User: The target is RutC family protein YoaB.

Target sequence: MTIVRIDAEARWSDVVIHNNTLYYTGVPENLDADAFEQTANTLAQIDAVLEKQGSNKSSILDATIFLADKNDFAAMNKAWDAWVVAGHAPVRCTVQAGLMNPKYKVEIKIVAAV

Starting minibinder: QFERFTEAEWIRALSPRRREVYLKHRGSDPAMRKALALARSGEYDARVISRMLRRAIDEVIAAQ

Predicted structure:
């Protein structure tokens, strides 16, 4: 299958699709908001990307959640639990990591079926 | 990724259709103006600025 690169730039592509599988990294746009609101914002962006490709959050296979502060775990999960579809949760990993923009409290990398 | 937004390089990556719409509307469209102001603030990385601008361009296209 051909690799499709959507909105490619010199150092990255915004979305990559190969073998009916979509790769995307969501980051918050509300830089002054707390981890709950940044998670909700990031999940909404993921929903929009999937919808544009005829997919949806129930087709997410894998989600890696990066938190700048491990103490934001409960706030992140509050947004996640409000968003996730019962019975359709992806494989999930949550880790604490230094994020390159110091205002990011969360970053979410997904792999999804399309 | 905290990459700096560079408008000239970014324009070259746009499709001809998106480039035409961007160049025509970047000075007047409120969402494009906001994204460019955020780029000048230095607080937003290139990925976010790119996403904001592409979304604004696509909304203009959809309104035509």
């Amino acid at each position: 299958m051909t690799i499709v690169r959507i909105d490619a730039e010199a150092r990255w592509s915004d979305v990559v699709i190969h073998n009916n599988t979509l790769y995307y990294t969501g980051v918050p746009e509300n830089l002054d908001a707390d981890a709950f609101e940044q998670t909700a914002n990031t999940l909404a962006q993921i929903d929009a990307v999937l919808e544009k490709q005829g997919s949806n959050k129930s087709s997410i296979l894998d989600a890696t959640i990066f938190l700048a502060d491990k103490n934001d775990f409960a706030a992140m999960n509050k947004a996640w639990d409000a968003w996730v579809v019962a019975g359709h949760a992806p494989v999930r990993c949550t880790v604490q990591a230094g994020l390159m923009n110091p205002k990011y409290k969360v970053e979410i990398k997904i792999v999804a079926a399309v | 990724q905290f990459e700096r937004f560079t408008e000239a390089e970014w324009i070259r990556a746009l499709s001809p259709r998106r480039r035409e719409v961007y160049l025509k509307h970047r000075g007047s469209d409120p969402a494009m103006r906001k994204a460019l102001a955020l780029a000048r603030s230095g607080e937003y990385d290139a990925r976010v600025i790119s996403r904001m601008l592409r979304r604004a361009i696509d909304e203009v296209i959809a309104a035509q």

All structures and binding effects here are computed estimates, untested by experiment.

What do the binder swaps A46I and R54Y do to target engagement?

Advisor: Predicted engagement is weaker, so the starting design remains the incumbent, the best so far. In binder helix 4, I46 rests against target W12 as alanine does. Y54 still touches target D7 but lacks arginine's salt bridges to D7 and E9. New contacts appear elsewhere, and neither swap can be blamed alone.

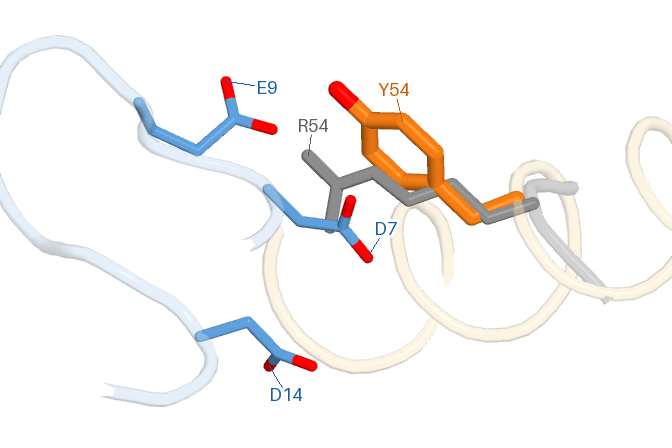
R54Y beside target D7, E9 and D14, with the old side chain gray, the new one orange and target residues blue. The close-ups each come from a single predicted structure, whose polar contacts are dashed; the text follows the consensus of the predictions, so the two can differ.

User: Is the R47Q, M52I candidate a tighter or looser binder than the incumbent?

Advisor: Neither; predicted affinity is about the same, and the incumbent stays. Q47 settles against target W12, which R47 only grazes, while I52 gives up most of methionine's contact with target E29. The gain and loss may cancel.

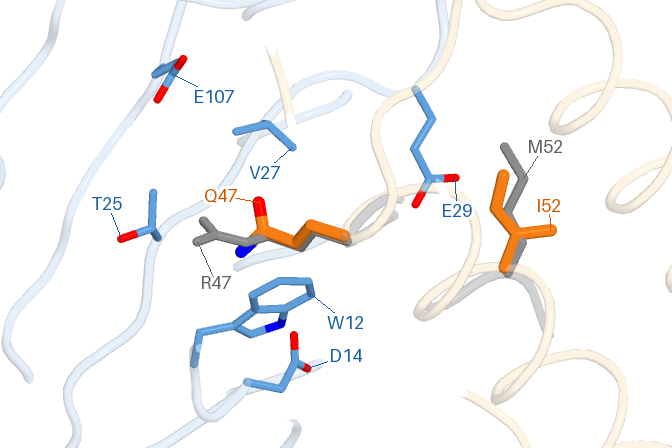
R47Q and M52I with target W12, D14, T25, V27, E29 and E107.

User: How do Q1I and E43Y affect affinity?

Advisor: Modelled affinity decreases, so both are dropped. Binder position 1 only brushes target M100 either way. Y43 keeps the backbone hydrogen bond to target N101 but merely leans on K103, where E43 forms a salt bridge. Losing that charge pair is the likelier cost.

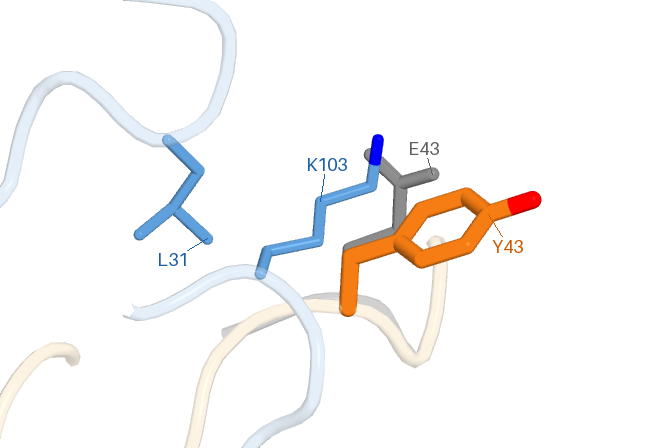
E43Y beside target L31 and K103.

User: Do E43F and Y44K favor or disfavor binding?

Advisor: They strongly disfavor predicted binding and are discarded. In the incumbent, E43 pairs with target K103 and Y44 lies against target L31. The candidate cannot be placed reliably, so its contacts are unknown, but stripping the acid from 43 and the ring from 44 plausibly unseats this loop.

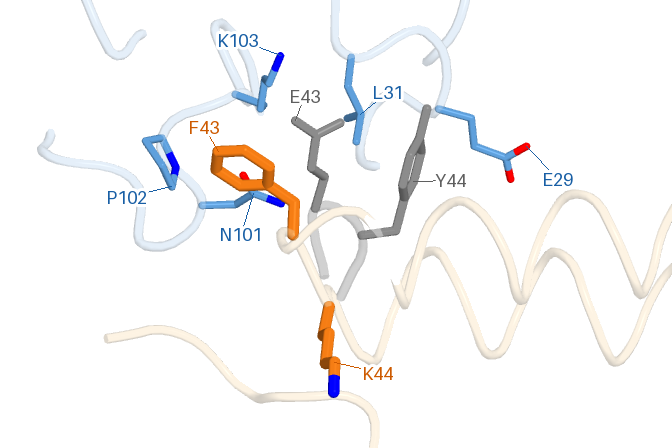
E43F and Y44K with target E29, L31, N101, P102 and K103.

User: Predict the consequence of K24A and R40L for engagement.

Advisor: Essentially no change is expected, and the incumbent stands. These positions, in binder helices 2 and 3, make no consistent target contact before or after, which probably explains why their charges are dispensable.

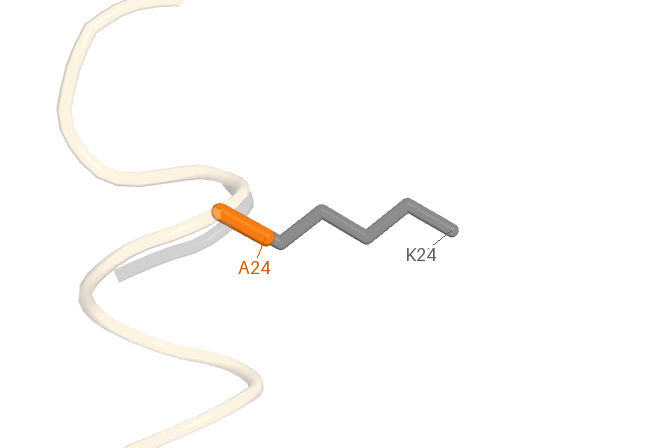
K24A, with no target residue near enough to draw.

User: Is binding tighter or looser with R18Y and Y44R?

Advisor: Much looser, by prediction, so neither is kept. The swaps remove the arginine that pairs with target D7 and the ring that meets target L31, and no dependable binding arrangement emerges. Both candidates with a positive residue at binder position 44 fare badly, though each carries another swap.

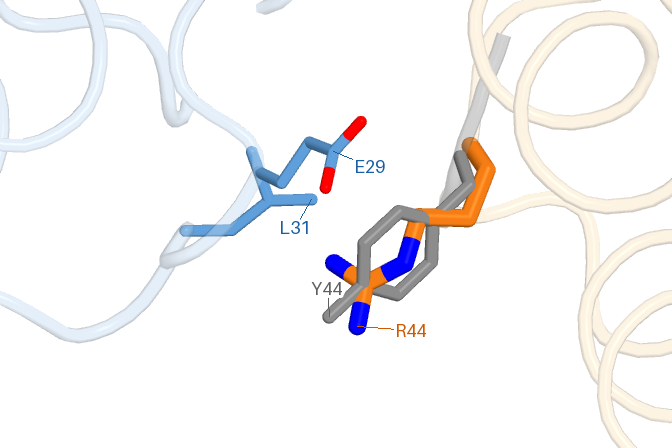
Y44R beside target E29 and L31.

User: Evaluate the effect of R51W and R55N on affinity.

Advisor: Computed affinity falls sharply, and the incumbent stays. Its R51 forms a salt bridge with target D14 and hydrogen bonds to Y24 and the T25 backbone, while its R55 pairs with target E29. The candidate has no trustworthy placement. Bulky tryptophan and short, neutral asparagine probably suit this acidic surface poorly.

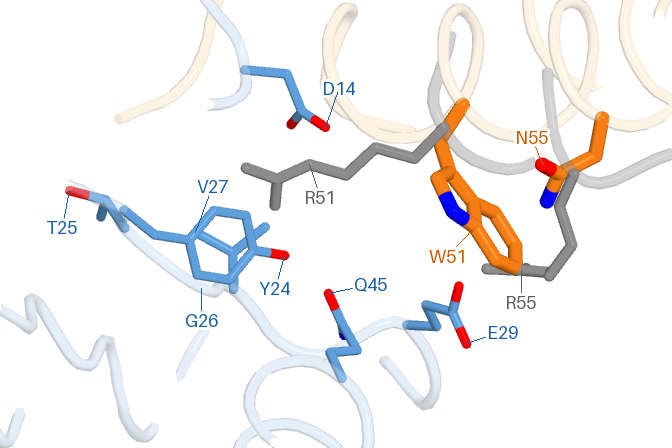
R51W and R55N with target residues including D14, Y24, T25 and E29.

User: Would A46F with R51V favor binding?

Advisor: The pair is predicted to disfavor it and is dropped. V51 hardly reaches target D14 and cannot reproduce arginine's polar bonds. F46, though larger than alanine, loses the packing against target W12. The salt bridge from binder D58 to target K52 also disappears. Either swap could contribute.

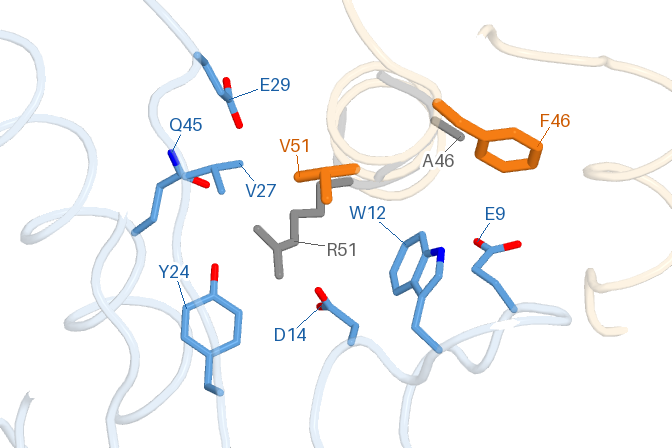
R51V and A46F with target residues including E9, W12, D14 and Y24.

User: What happens to engagement with E3D and R47M?

Advisor: Predicted engagement is stronger, and this candidate becomes the incumbent. M47 nestles against target W12 and V27, where a flexible nonpolar chain plausibly fits better than the loosely engaged arginine. D3 keeps the salt bridge to target R11 without glutamate's packing, and binder F2 leaves target M100. Methionine may drive the gain, but its effect is not isolated.

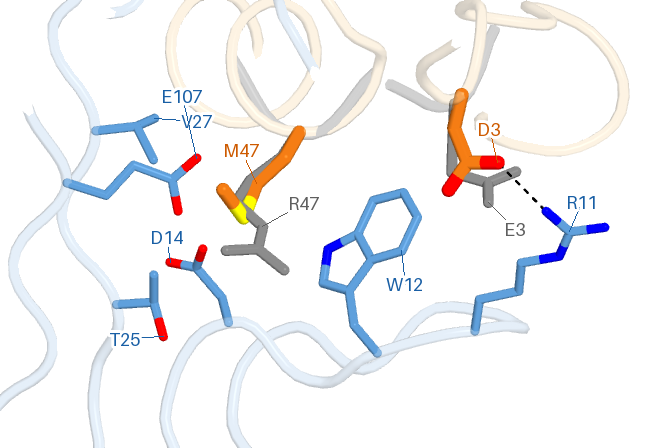
R47M and E3D with target residues including R11, W12 and V27.

User: Against this new incumbent, is the D3R, Y44F candidate tighter or looser?

Advisor: Looser in the predictions, so it is set aside. R3 touches target W12 but puts a positive charge beside target R11, replacing attraction with likely repulsion. F44 preserves the contact with target L31, while binder A46 loses its contact with W12. The charge reversal is the clearer suspect.

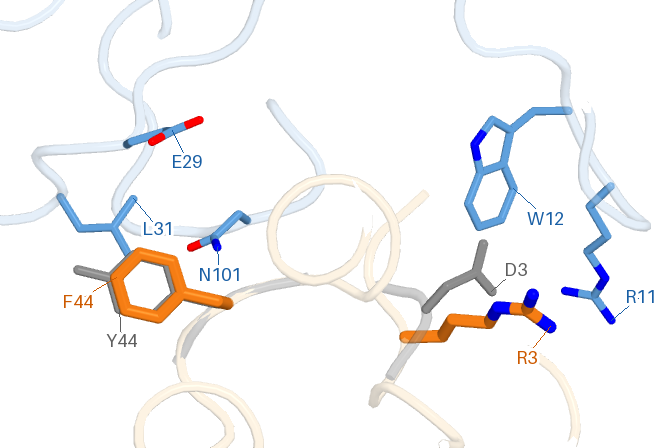
D3R and Y44F with target R11, W12, E29, L31 and N101.

User: How does affinity respond to A13S and D45E?

Advisor: Modelled affinity increases, and both swaps carry forward. The longer E45 keeps the hydrogen bond to target Y104 and now packs against it too. Neighboring binder Y44 gains packing and a hydrogen bond to the backbone of target E29, although binder F2 leaves target P102. S13 only skims target A8 and E9, so a better seated loop around 44 and 45 seems the likelier explanation.

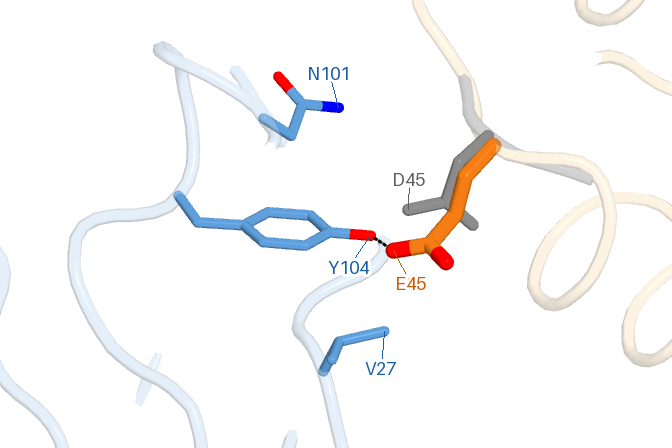
D45E beside target V27, N101 and Y104.

User: Comment on whether D3A and E43R favor binding.

Advisor: They are expected to disfavor it, and the incumbent holds. A3 loses the salt bridge to target R11. R43 retains the backbone bond to target N101 and finds a new partner in target D32, but sits near the positive K103. That new pairing apparently cannot repay what is lost.

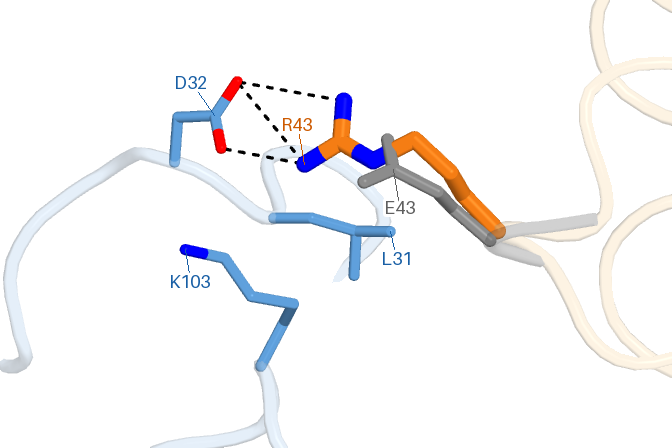
E43R beside target L31, D32 and K103.

User: What do R18N and E45I mean for engagement?

Advisor: Far weaker engagement is predicted, so both are rejected. N18 loses the salt bridge to target D7, and I45 touches target Y104 without hydrogen bonding to it. Contacts gained elsewhere do not compensate, suggesting that one or both polar links matter.

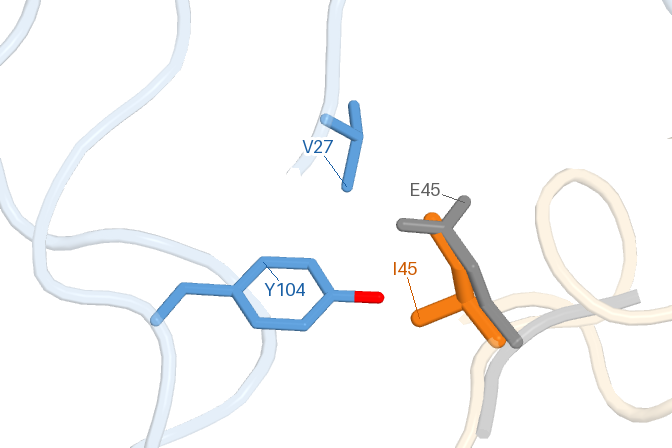
E45I beside target V27 and Y104.

User: Do R51K and R54K make a tighter or looser binder?

Advisor: A looser one, as modelled, so the arginines stay. K51 pairs with target D14 and bonds to Y24, but loses packing and the bond to the T25 backbone. K54 keeps a salt bridge to target E9 but not to D7 or D14. Charge alone seems insufficient: arginine's broad, branched tip may matter at one or both positions.

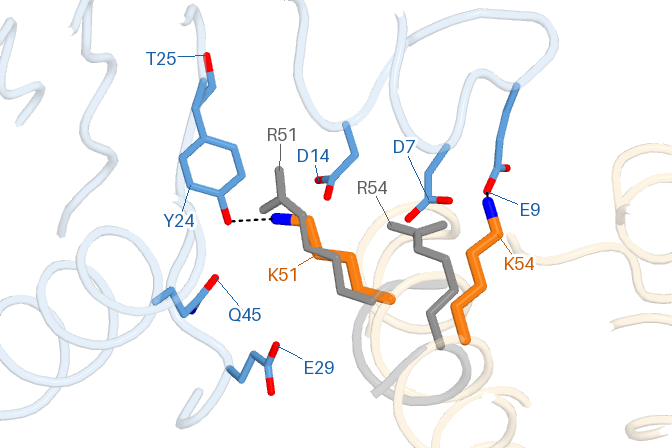
R51K and R54K with target residues including D7, E9, D14, Y24 and T25.

User: Assess the effect of R54P and D58K on affinity.

Advisor: Predicted affinity drops steeply, and neither is adopted. No reliable complex emerges to explain why. Proline may distort binder helix 4, which carries much of the interface, and K58 may repel target K52, the partner of the incumbent's D58.

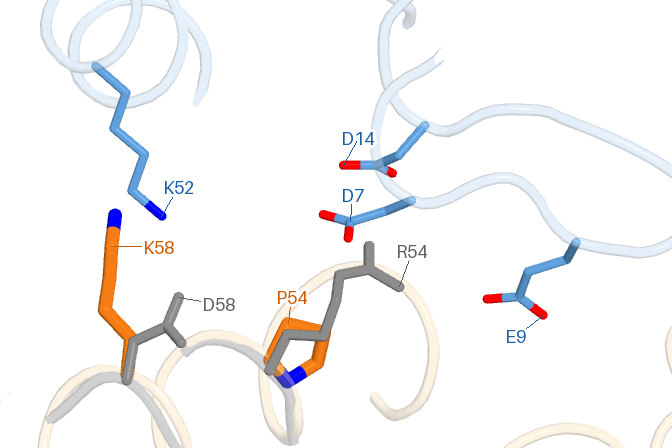
R54P and D58K laid onto the earlier design's pose, with target D7, E9, D14 and K52.

User: Do R18K and R54E help or hinder binding?

Advisor: They do neither appreciably in the predictions, and the incumbent remains. K18 preserves the salt bridge to target D7. E54 loses the bridges to target D7, E9 and D14 and brings like charge near D7. The contacts do not explain this tolerance, which cautions against blaming earlier losses on R54's salt bridges.

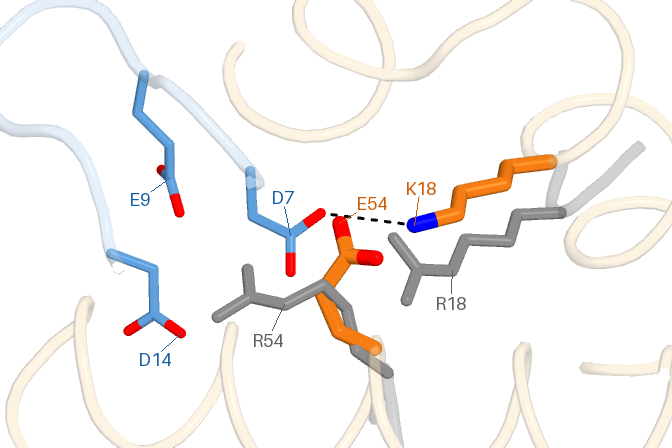
R54E and R18K beside target D7, E9 and D14.

User: Predict how T6N and W10F change engagement.

Advisor: Stronger engagement is expected, making this the incumbent. Binder loop position 6 has no lasting target contact either way, and F10 in helix 1 only grazes target E9, as tryptophan does. The contacts leave the gain unexplained.

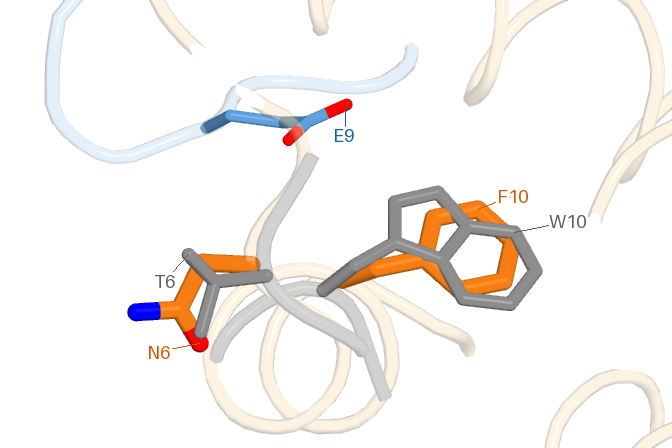
W10F and T6N with target E9.

User: Which design is best overall?

Advisor: The one carrying E3D, T6N, W10F, A13S, D45E and R47M. It has a confidently modelled interface and is predicted to bind far better than the start.

Final sequence: QFDRFNEAEFIRSLSPRRREVYLKHRGSDPAMRKALALARSGEYEAMVISRMLRRAIDEVIAAQ

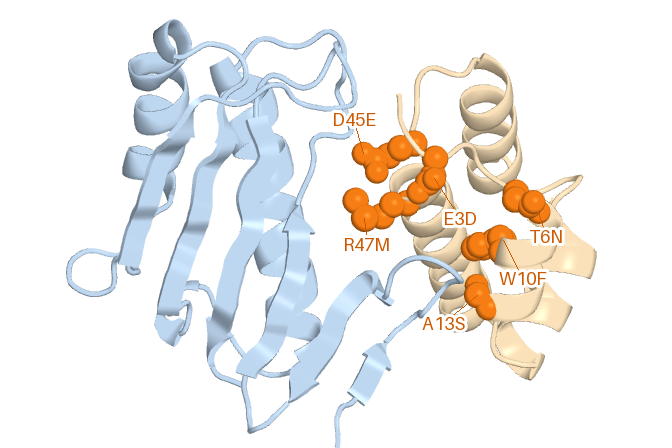
The final complex, with the target pale blue, the binder pale orange and side chains that differ from the start as orange spheres.

User: What does this target want from a binder?

Advisor: The predictions favor an interface built on binder helix 4 and the loop before it, though paired swaps make individual roles tentative. In the loop, they favor an acid at 43 facing target K103, an aromatic ring at 44 against target L31, and glutamate at 45 bonding to target Y104. In the helix, they favor small A46 and nonpolar M47 against target W12, and arginine at 51 for target D14, Y24 and T25, with R55 paired to target E29. Further out, they prefer an acid at 3 for target R11 and a positive residue at 18 for target D7. Position 54 is more tolerant than its contacts suggest.

They disfavor positive charge at binder positions 3, 43 and 44, any tested replacement of R51, removing the polar links at 18 and 45 together, and proline at 54 combined with lysine at 58.